The target is a Cro/CI family transcriptional regulator from Enterobacteriaceae, or possibly one domain of it. The site is a largely hydrophobic surface formed by several helices and their adjoining loops, and the binder is a helical miniprotein of 79 residues.

Target sequence: MNIAQHLAATLKTLRQQRGWSLSRLAEETGVSKAMLGQIERNESSPTVATLWKIATGLNVPFSAFIVRTPAPRPPRLIRSSRRWW

Starting binder: SNDEEKKKEIKKILRELLKDSYEKVAKEGGGRVDREYLKREFKALALYAKLEYDVDLPSEEEAEELFEELLEEVEKENQ

All structures are models, and computation rather than experiment decides whether a change strengthens, weakens or maintains binding. Each variant is compared with the reference, the best design so far. Substitutions are always in the binder, and target residues are identified as such.

## Variant 1: helix 1

With lysine in place of Asp20, threonine in place of Ser21 and glutamine in place of Glu28, computed binding goes up sharply. Positions 20 and 21 previously only grazed target Trp52; now the long lysine chain lies against its ring and the threonine hydrogen-bonds to it. Position 28 gives up salt bridges to target Arg73 and Arg76 and only brushes target Asn59. Better engagement of the tryptophan plausibly outweighs that loss, though no substitution is isolated. This variant becomes the reference.

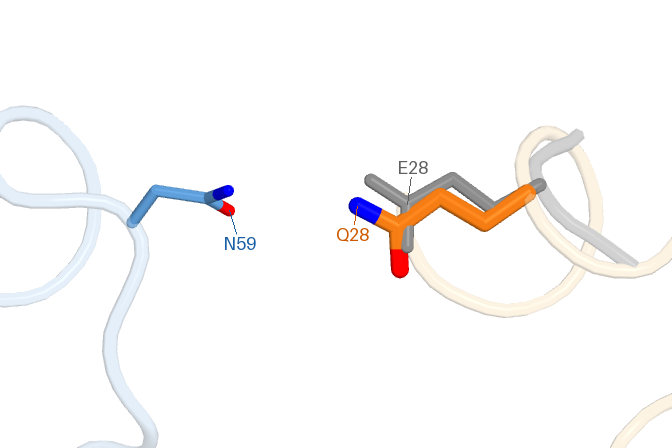
Glutamine (orange) in place of Glu28 (gray) near target Asn59 (blue), with the old binder laid onto the new pose. In every panel, a dashed line is a polar contact in that particular model; only those that persist from model to model count as bonds in the text.

## Variant 2: helices 1 and 2

Tyrosine in place of Lys20, tryptophan in place of Thr21 and arginine in place of Glu52 are expected to reduce affinity greatly. Both new rings miss target Trp52, meeting target Thr56 and Pro74 instead as the binder shifts. Arg52, in helix 2, exchanges the backbone hydrogen bond to target Val48 for bonds to target Ser45 and Pro46. The bulkier side chains may not fit the earlier arrangement.

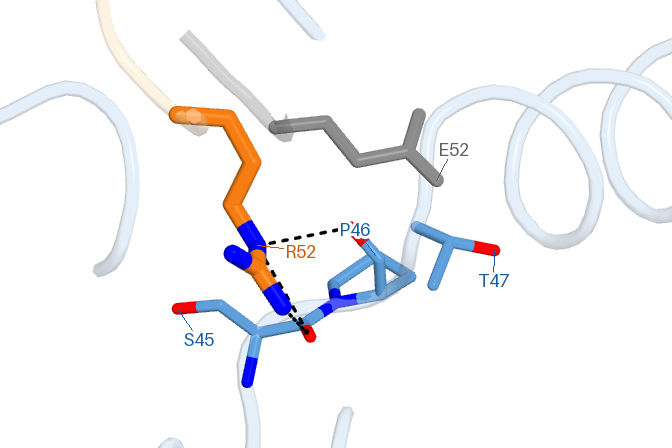
Arginine in place of Glu52, with target Ser45, Pro46 and Thr47.

## Variant 3: helices 2 and 3

A variant with isoleucine in place of Leu45, tyrosine in place of Ala49 and tryptophan in place of Glu62 is predicted to bind far more weakly. In helix 2, positions 45 and 49 still meet target Phe62 and Val48 respectively, but the pose moves, and position 62 in helix 3 loses target Trp84. A tyrosine ring may crowd a space that suits alanine.

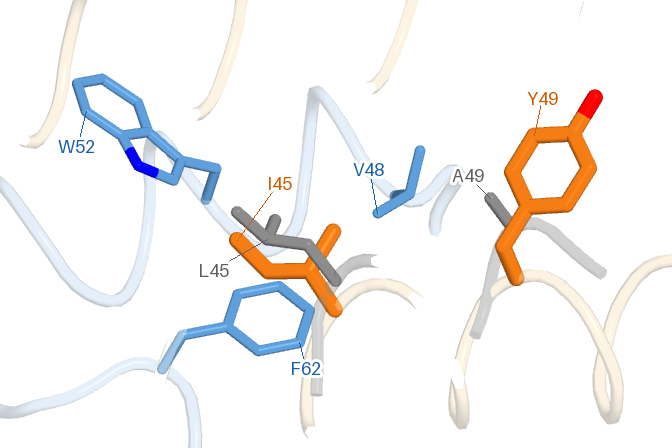
Isoleucine in place of Leu45 and tyrosine in place of Ala49, with target Val48, Trp52 and Phe62.

## Variant 4: helices 2 and 3

Computed binding goes down steeply with phenylalanine in place of Leu45, glutamate in place of Tyr48 and glutamine in place of Glu62. No reliable complex emerges. In the reference, Tyr48 sits among target Ile3, Leu7, Pro46, Val48, Leu51, Phe62 and Ile66 and hydrogen-bonds to the Pro46 backbone. A short, charged side chain should suit this oily pocket poorly, although the other substitutions may contribute.

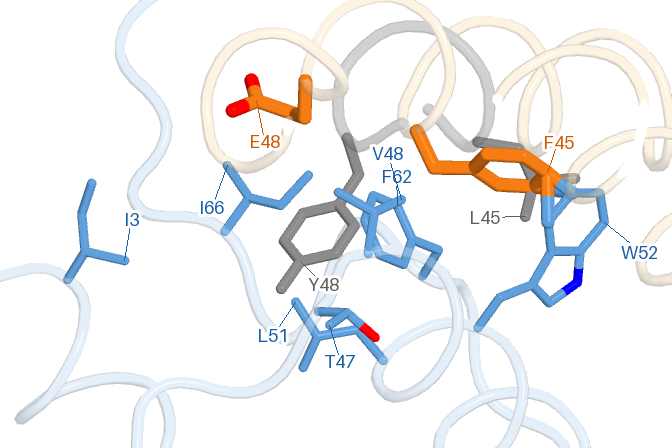
Glutamate in place of Tyr48 and phenylalanine in place of Leu45, with target Ile3, Val48, Leu51, Phe62 and Ile66.

## Variant 5: helices 1 and 3

Lysine in place of Leu17, tryptophan in place of Glu62 and isoleucine in place of Leu66 leave computed binding about level, so the reference stays. Position 17 retains target Trp52 but loses target Val48 and Ala49, while helix 3 releases target Trp84 and Trp85. New contacts in the shifted pose, including a hydrogen bond from binder Lys24 to target Asn59, may compensate.

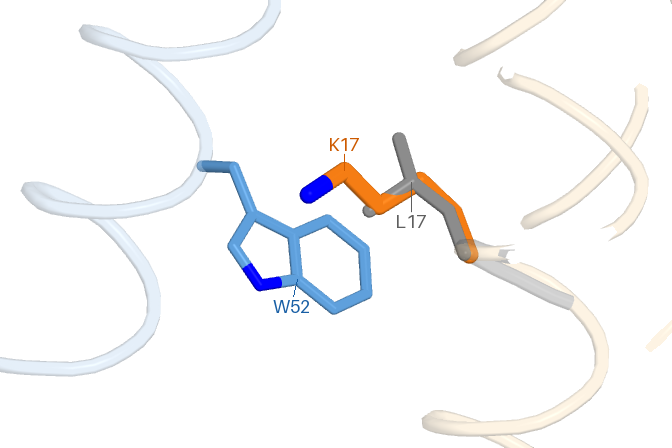
Lysine in place of Leu17, beside target Trp52.

## Variant 6: helices 1 and 2

Arginine in place of Glu5, histidine in place of Arg15 and methionine in place of Leu45 are expected to enhance affinity. Positions 5 and 15, in helix 1, have no lasting target contact before or after. Met45 rests on target Phe62 as leucine did, and binder Glu65 and Glu69 gain contacts with target Trp85. Flexible, unbranched methionine may fit the aromatic surface better, but the credit cannot be assigned. All three substitutions enter the reference.

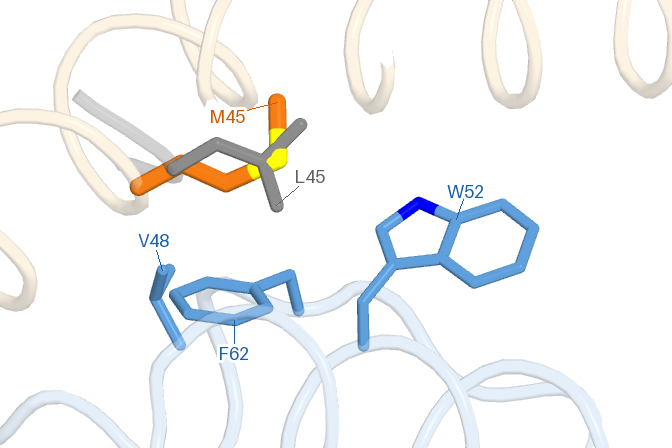
Methionine in place of Leu45, with target Val48, Trp52 and Phe62.

## Variant 7: helices 2 and 3

With isoleucine in place of Ala44, glutamine in place of Met45 and valine in place of Glu69, the binder is predicted to bind much more weakly. Its placement becomes too uncertain to assign contacts. Ala44 lay against target Phe62 and Ser63, where a branched side chain may lack room. Glutamine makes position 45 polar, and valine cannot reproduce the hydrogen bond from Glu69 to target Trp85.

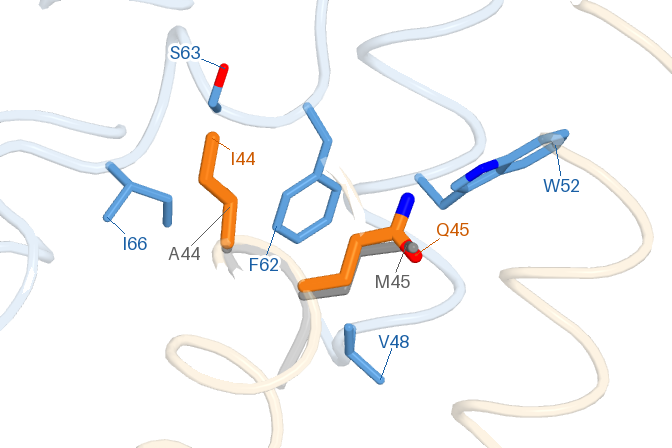
Isoleucine in place of Ala44 and glutamine in place of Met45, laid onto the earlier pose beside target Phe62 and Ser63.

## Variant 8: all three helices

Proline in place of Ile10, glutamate in place of Met45 and aspartate in place of Glu61 send computed binding far down. The pose shifts and position 10 loses target Trp84; position 61 remains out of contact. Glu45 gains a hydrogen bond to target Trp52, but probably at the cost of burying a charge beside target Val48 and Phe62. Proline may also disrupt helix 1.

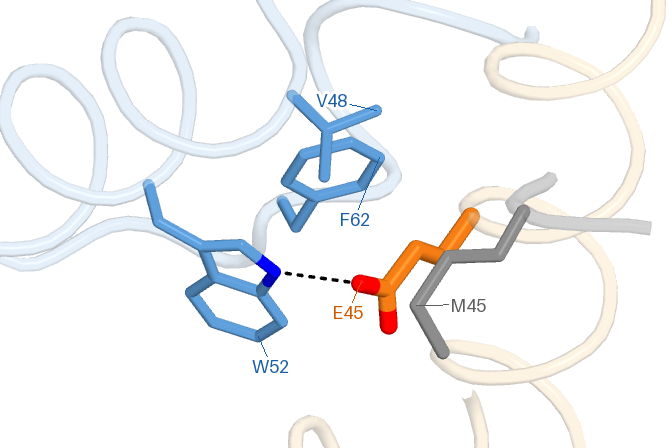
Glutamate in place of Met45, with target Val48, Trp52 and Phe62.

## Variant 9: helices 2 and 3

Glutamate in place of Leu47, leucine in place of Glu62 and arginine in place of Glu65 are expected to leave affinity essentially unchanged, and none is kept. Position 47 loses a marginal contact with target Ile66. Helix 3 gives up salt bridges to target Arg79 and Arg83, along with packing against target Trp84 and Trp85. These contacts with the target's C-terminal tail therefore seem to contribute little.

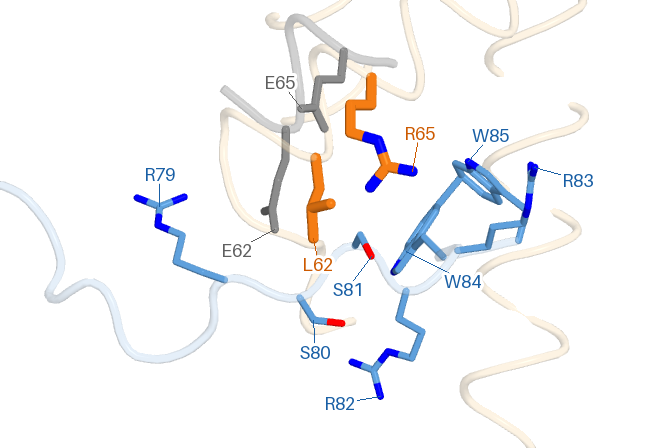
Leucine in place of Glu62 and arginine in place of Glu65, with target Arg79, Arg83, Trp84 and Trp85.

## Variant 10: helix 2

The combination of leucine in place of Met45, isoleucine in place of Leu47 and serine in place of Ala49 is expected to reduce affinity substantially. Leu45 still meets target Phe62, Ile47 skims target Ile3 and Ile66, and Ser49 loosens the contact with target Val48. A hydroxyl may suit that valine less well than a methyl, but such small contact changes hardly explain the size of the drop.

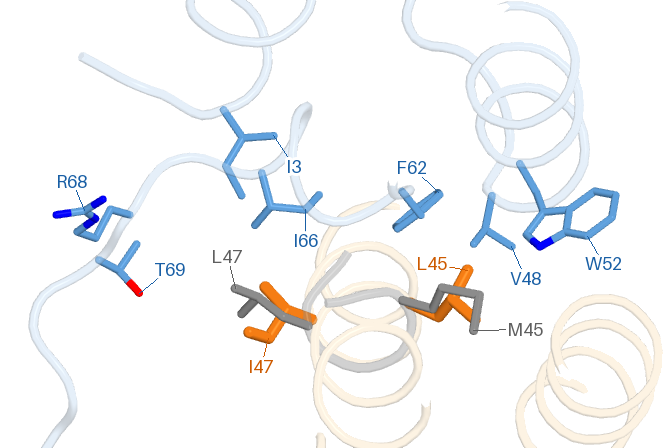
Leucine in place of Met45 and isoleucine in place of Leu47, with target Ile3, Phe62 and Ile66.

## Variant 11: helices 1 and 2

Computed binding goes down with proline in place of Lys20, lysine in place of Leu47 and glutamine in place of Glu52. Pro20 still touches target Trp52, and Lys47 settles onto target Ile66. Gln52 keeps target Thr47, but its backbone partner changes from target Val48 to Pro46. That altered bond, or strain from a proline within helix 1, could account for the decline.

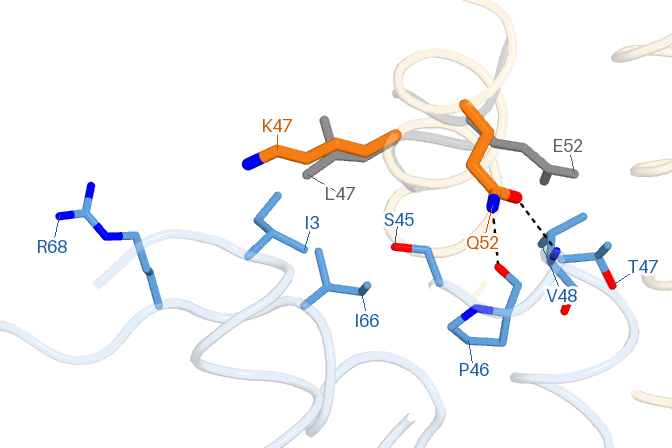
Glutamine in place of Glu52 and lysine in place of Leu47, with target Pro46, Thr47, Val48 and Ile66.

## Variant 12: helices 1 and 2

Given aspartate in place of Lys24, phenylalanine in place of Tyr48 and tyrosine in place of Glu52, the design is predicted to bind far more weakly. Position 24 stays peripheral as the pose shifts. Phe48 occupies much the same pocket but has no hydroxyl for the backbone of target Pro46, and Tyr52 loses the bond to target Val48. Hydrophobic filling alone appears insufficient, although the two lost bonds cannot be weighed separately.

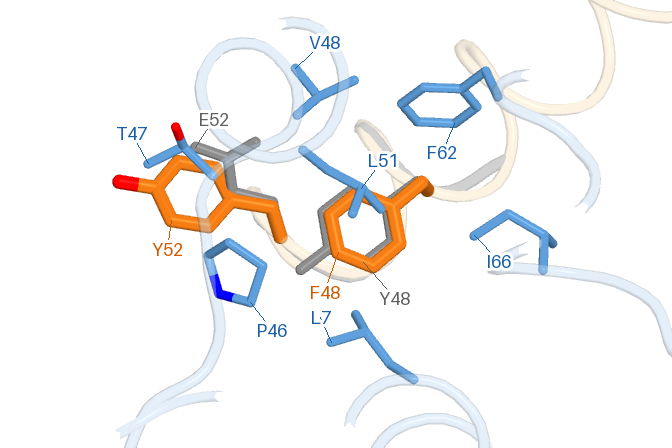
Phenylalanine in place of Tyr48 and tyrosine in place of Glu52, with target Pro46, Thr47, Val48 and Phe62.

## Variant 13: helix 1

Arginine in place of His15, proline in place of Lys20 and isoleucine in place of Thr21 are expected to reduce affinity markedly. Position 15 remains without a partner. Pro20 and Ile21 both lie against target Trp52, but isoleucine cannot make the threonine's hydrogen bond. Losing it while distorting the helix is a plausible explanation.

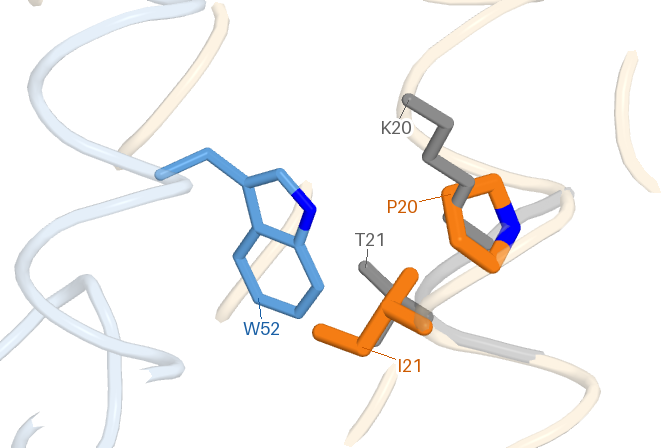
Isoleucine in place of Thr21 and proline in place of Lys20, beside target Trp52.

## Variant 14: helices 1 and 2 and a loop

Computed binding holds roughly steady with methionine in place of Lys20, serine in place of Ala44 and leucine in place of Val55, so the reference is retained. Methionine covers target Trp52 as lysine did, suggesting that a long, flexible chain matters more than charge. Serine is small enough to remain against target Phe62 and Ser63 and also reaches target Ile66. In the loop, Leu55 closes on target Trp84 while other tail contacts lapse.

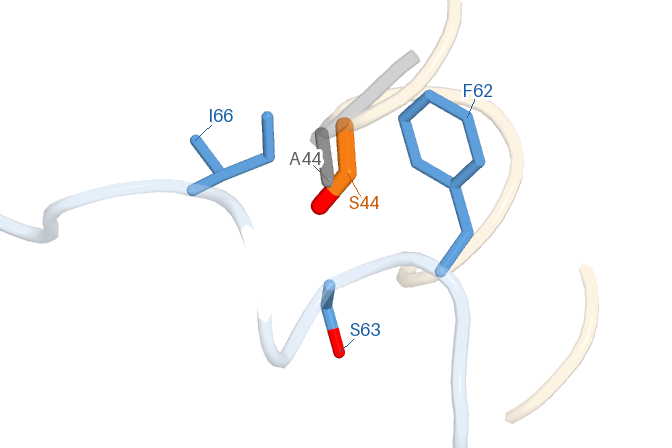
Serine in place of Ala44, with target Phe62, Ser63 and Ile66.

## Variant 15: helices 1 and 2

A variant carrying isoleucine in place of Thr21, isoleucine in place of Met45 and lysine in place of Leu47 is predicted to bind more weakly. The hydrogen bond to target Trp52 again disappears. Ile45 keeps target Phe62 and Lys47 lies on target Ile3 and Ile66, but binder Leu17 loses target Val48 and Ala49. The added packing at position 47 apparently does not repay these losses.

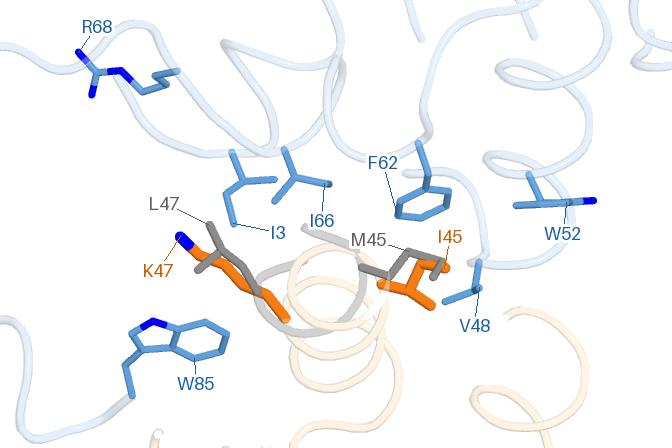
Lysine in place of Leu47 and isoleucine in place of Met45, with target Ile3, Phe62 and Ile66.

## Variant 16: all three helices

Aspartate in place of Glu4, threonine in place of Leu47 and alanine in place of Glu65 are expected to preserve affinity, and are not adopted. Thr47 grazes target Ile66 as leucine did. The shorter residues at 4 and 65 lose salt bridges to target Arg82 and Arg83, again suggesting that charge pairs with the tail are dispensable.

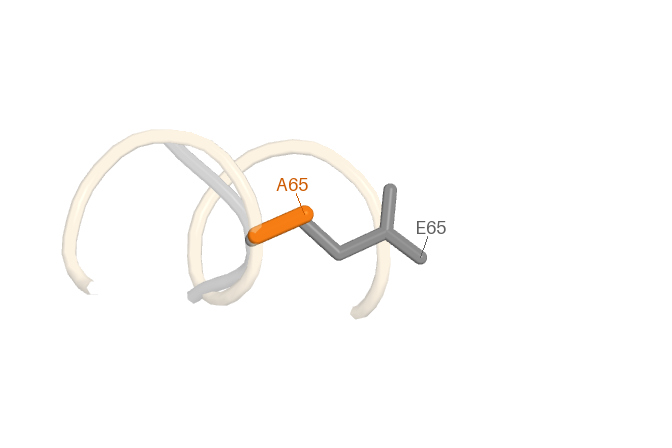
Alanine in place of Glu65, with no target residue near enough to be drawn.

## Variant 17: a loop and helix 3

With tryptophan in place of Ser59, methionine in place of Glu65 and phenylalanine in place of Leu66, the design is predicted to bind about as tightly as the reference, which stands. Loop position 59 still finds no partner, and positions 65 and 66 lose target Trp85 as the pose moves. Extra hydrophobic bulk here seems to offer nothing.

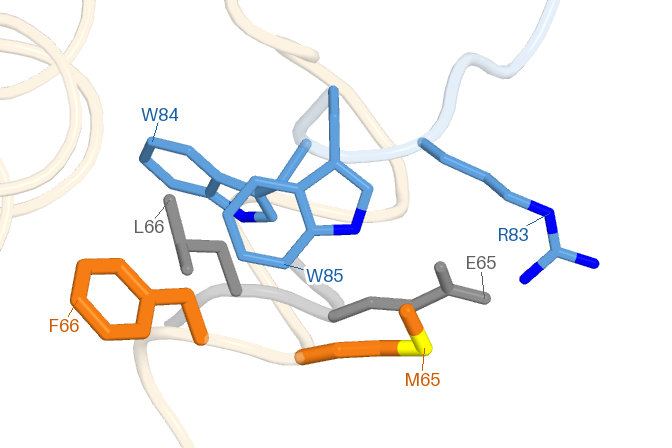
Methionine in place of Glu65 and phenylalanine in place of Leu66, with target Arg83, Trp84 and Trp85.

## Variant 18: helices 1 and 2 and a loop

Computed binding goes down with aspartate in place of Glu4, leucine in place of Ala44 and isoleucine in place of Pro58. Positions 4 and 58 release target Arg82 and Trp84. Leu44 loses target Phe62 and reaches target Ile66 and Val67 in a shifted pose. Since Asp4 and lost tail contacts were tolerated earlier, crowding at position 44 is the likeliest cause.

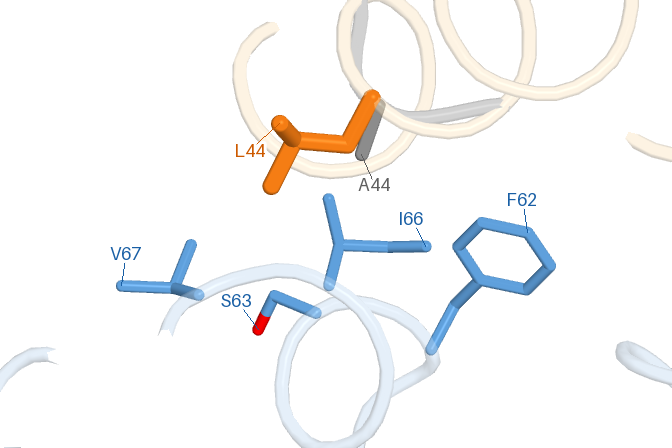
Leucine in place of Ala44, with target Phe62, Ser63, Ile66 and Val67.

## Variant 19: helix 1 and the loops

Serine in place of Thr21, tyrosine in place of Arg32 and leucine in place of Val55 leave computed binding much as it was. Serine maintains the hydrogen bond to target Trp52, consistent with the hydroxyl being the useful feature. In the loops, Tyr32 makes no lasting contact, and Leu55 gains target Trp84 while helix 3 contacts with target Trp85 are lost. The reference is unchanged.

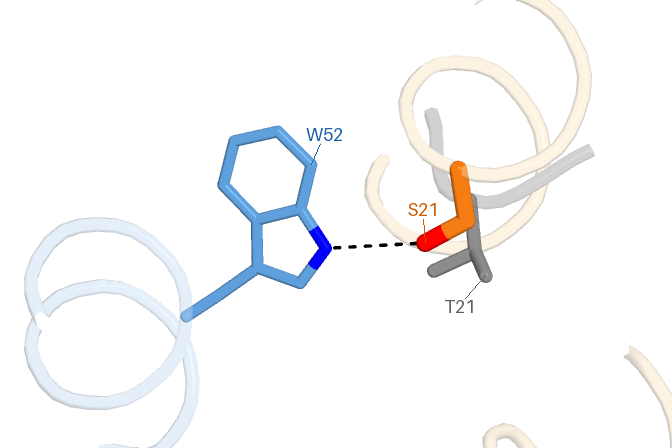
Serine in place of Thr21, beside target Trp52.

## What the predictions favor

The best design is variant 6, which carries Arg5, His15, Lys20, Thr21, Gln28 and Met45. Its modelled interface is confident, and it is predicted to bind far more tightly than the starting binder.

Final binder: SNDERKKKEIKKILHELLKKTYEKVAKQGGGRVDREYLKREFKAMALYAKLEYDVDLPSEEEAEELFEELLEEVEKENQ

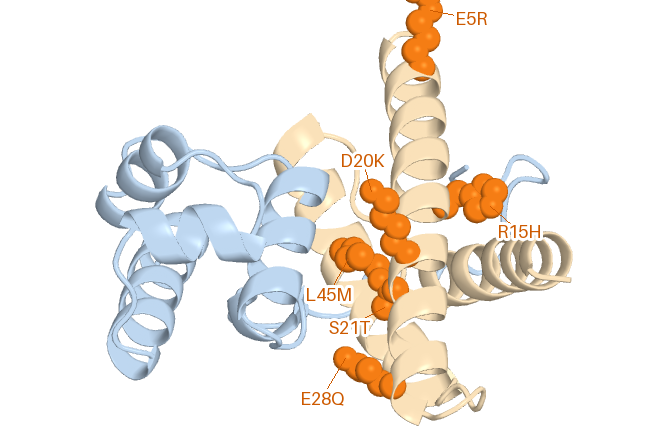
The final complex, with the target pale blue, the binder pale orange and side chains that differ from the start as orange spheres.

Because substitutions came in groups, preferences at single positions are inferences. The predictions favor an interface centered on helix 2, with Tyr48 filling the target's hydrophobic pocket and bonding to the backbone of target Pro46. Binder Glu52 bonds to the backbone of target Val48, and binder Glu41, never varied, to that of target Phe62 and Ser63. Between them, the models prefer a small residue at 44, flexible, nonpolar methionine at 45 and alanine at 49. On helix 1, they favor a long, flexible chain at 20 and a small hydroxyl-bearing residue at 21, both directed at target Trp52.

Contacts with the target's arginine- and tryptophan-rich tail can be traded with little predicted effect. The features to avoid are bulk at 21, 44 or 49, polar or charged residues at 45, proline within helix 1, and replacements of Tyr48 or Glu52 that surrender their hydrogen bonds to the target backbone.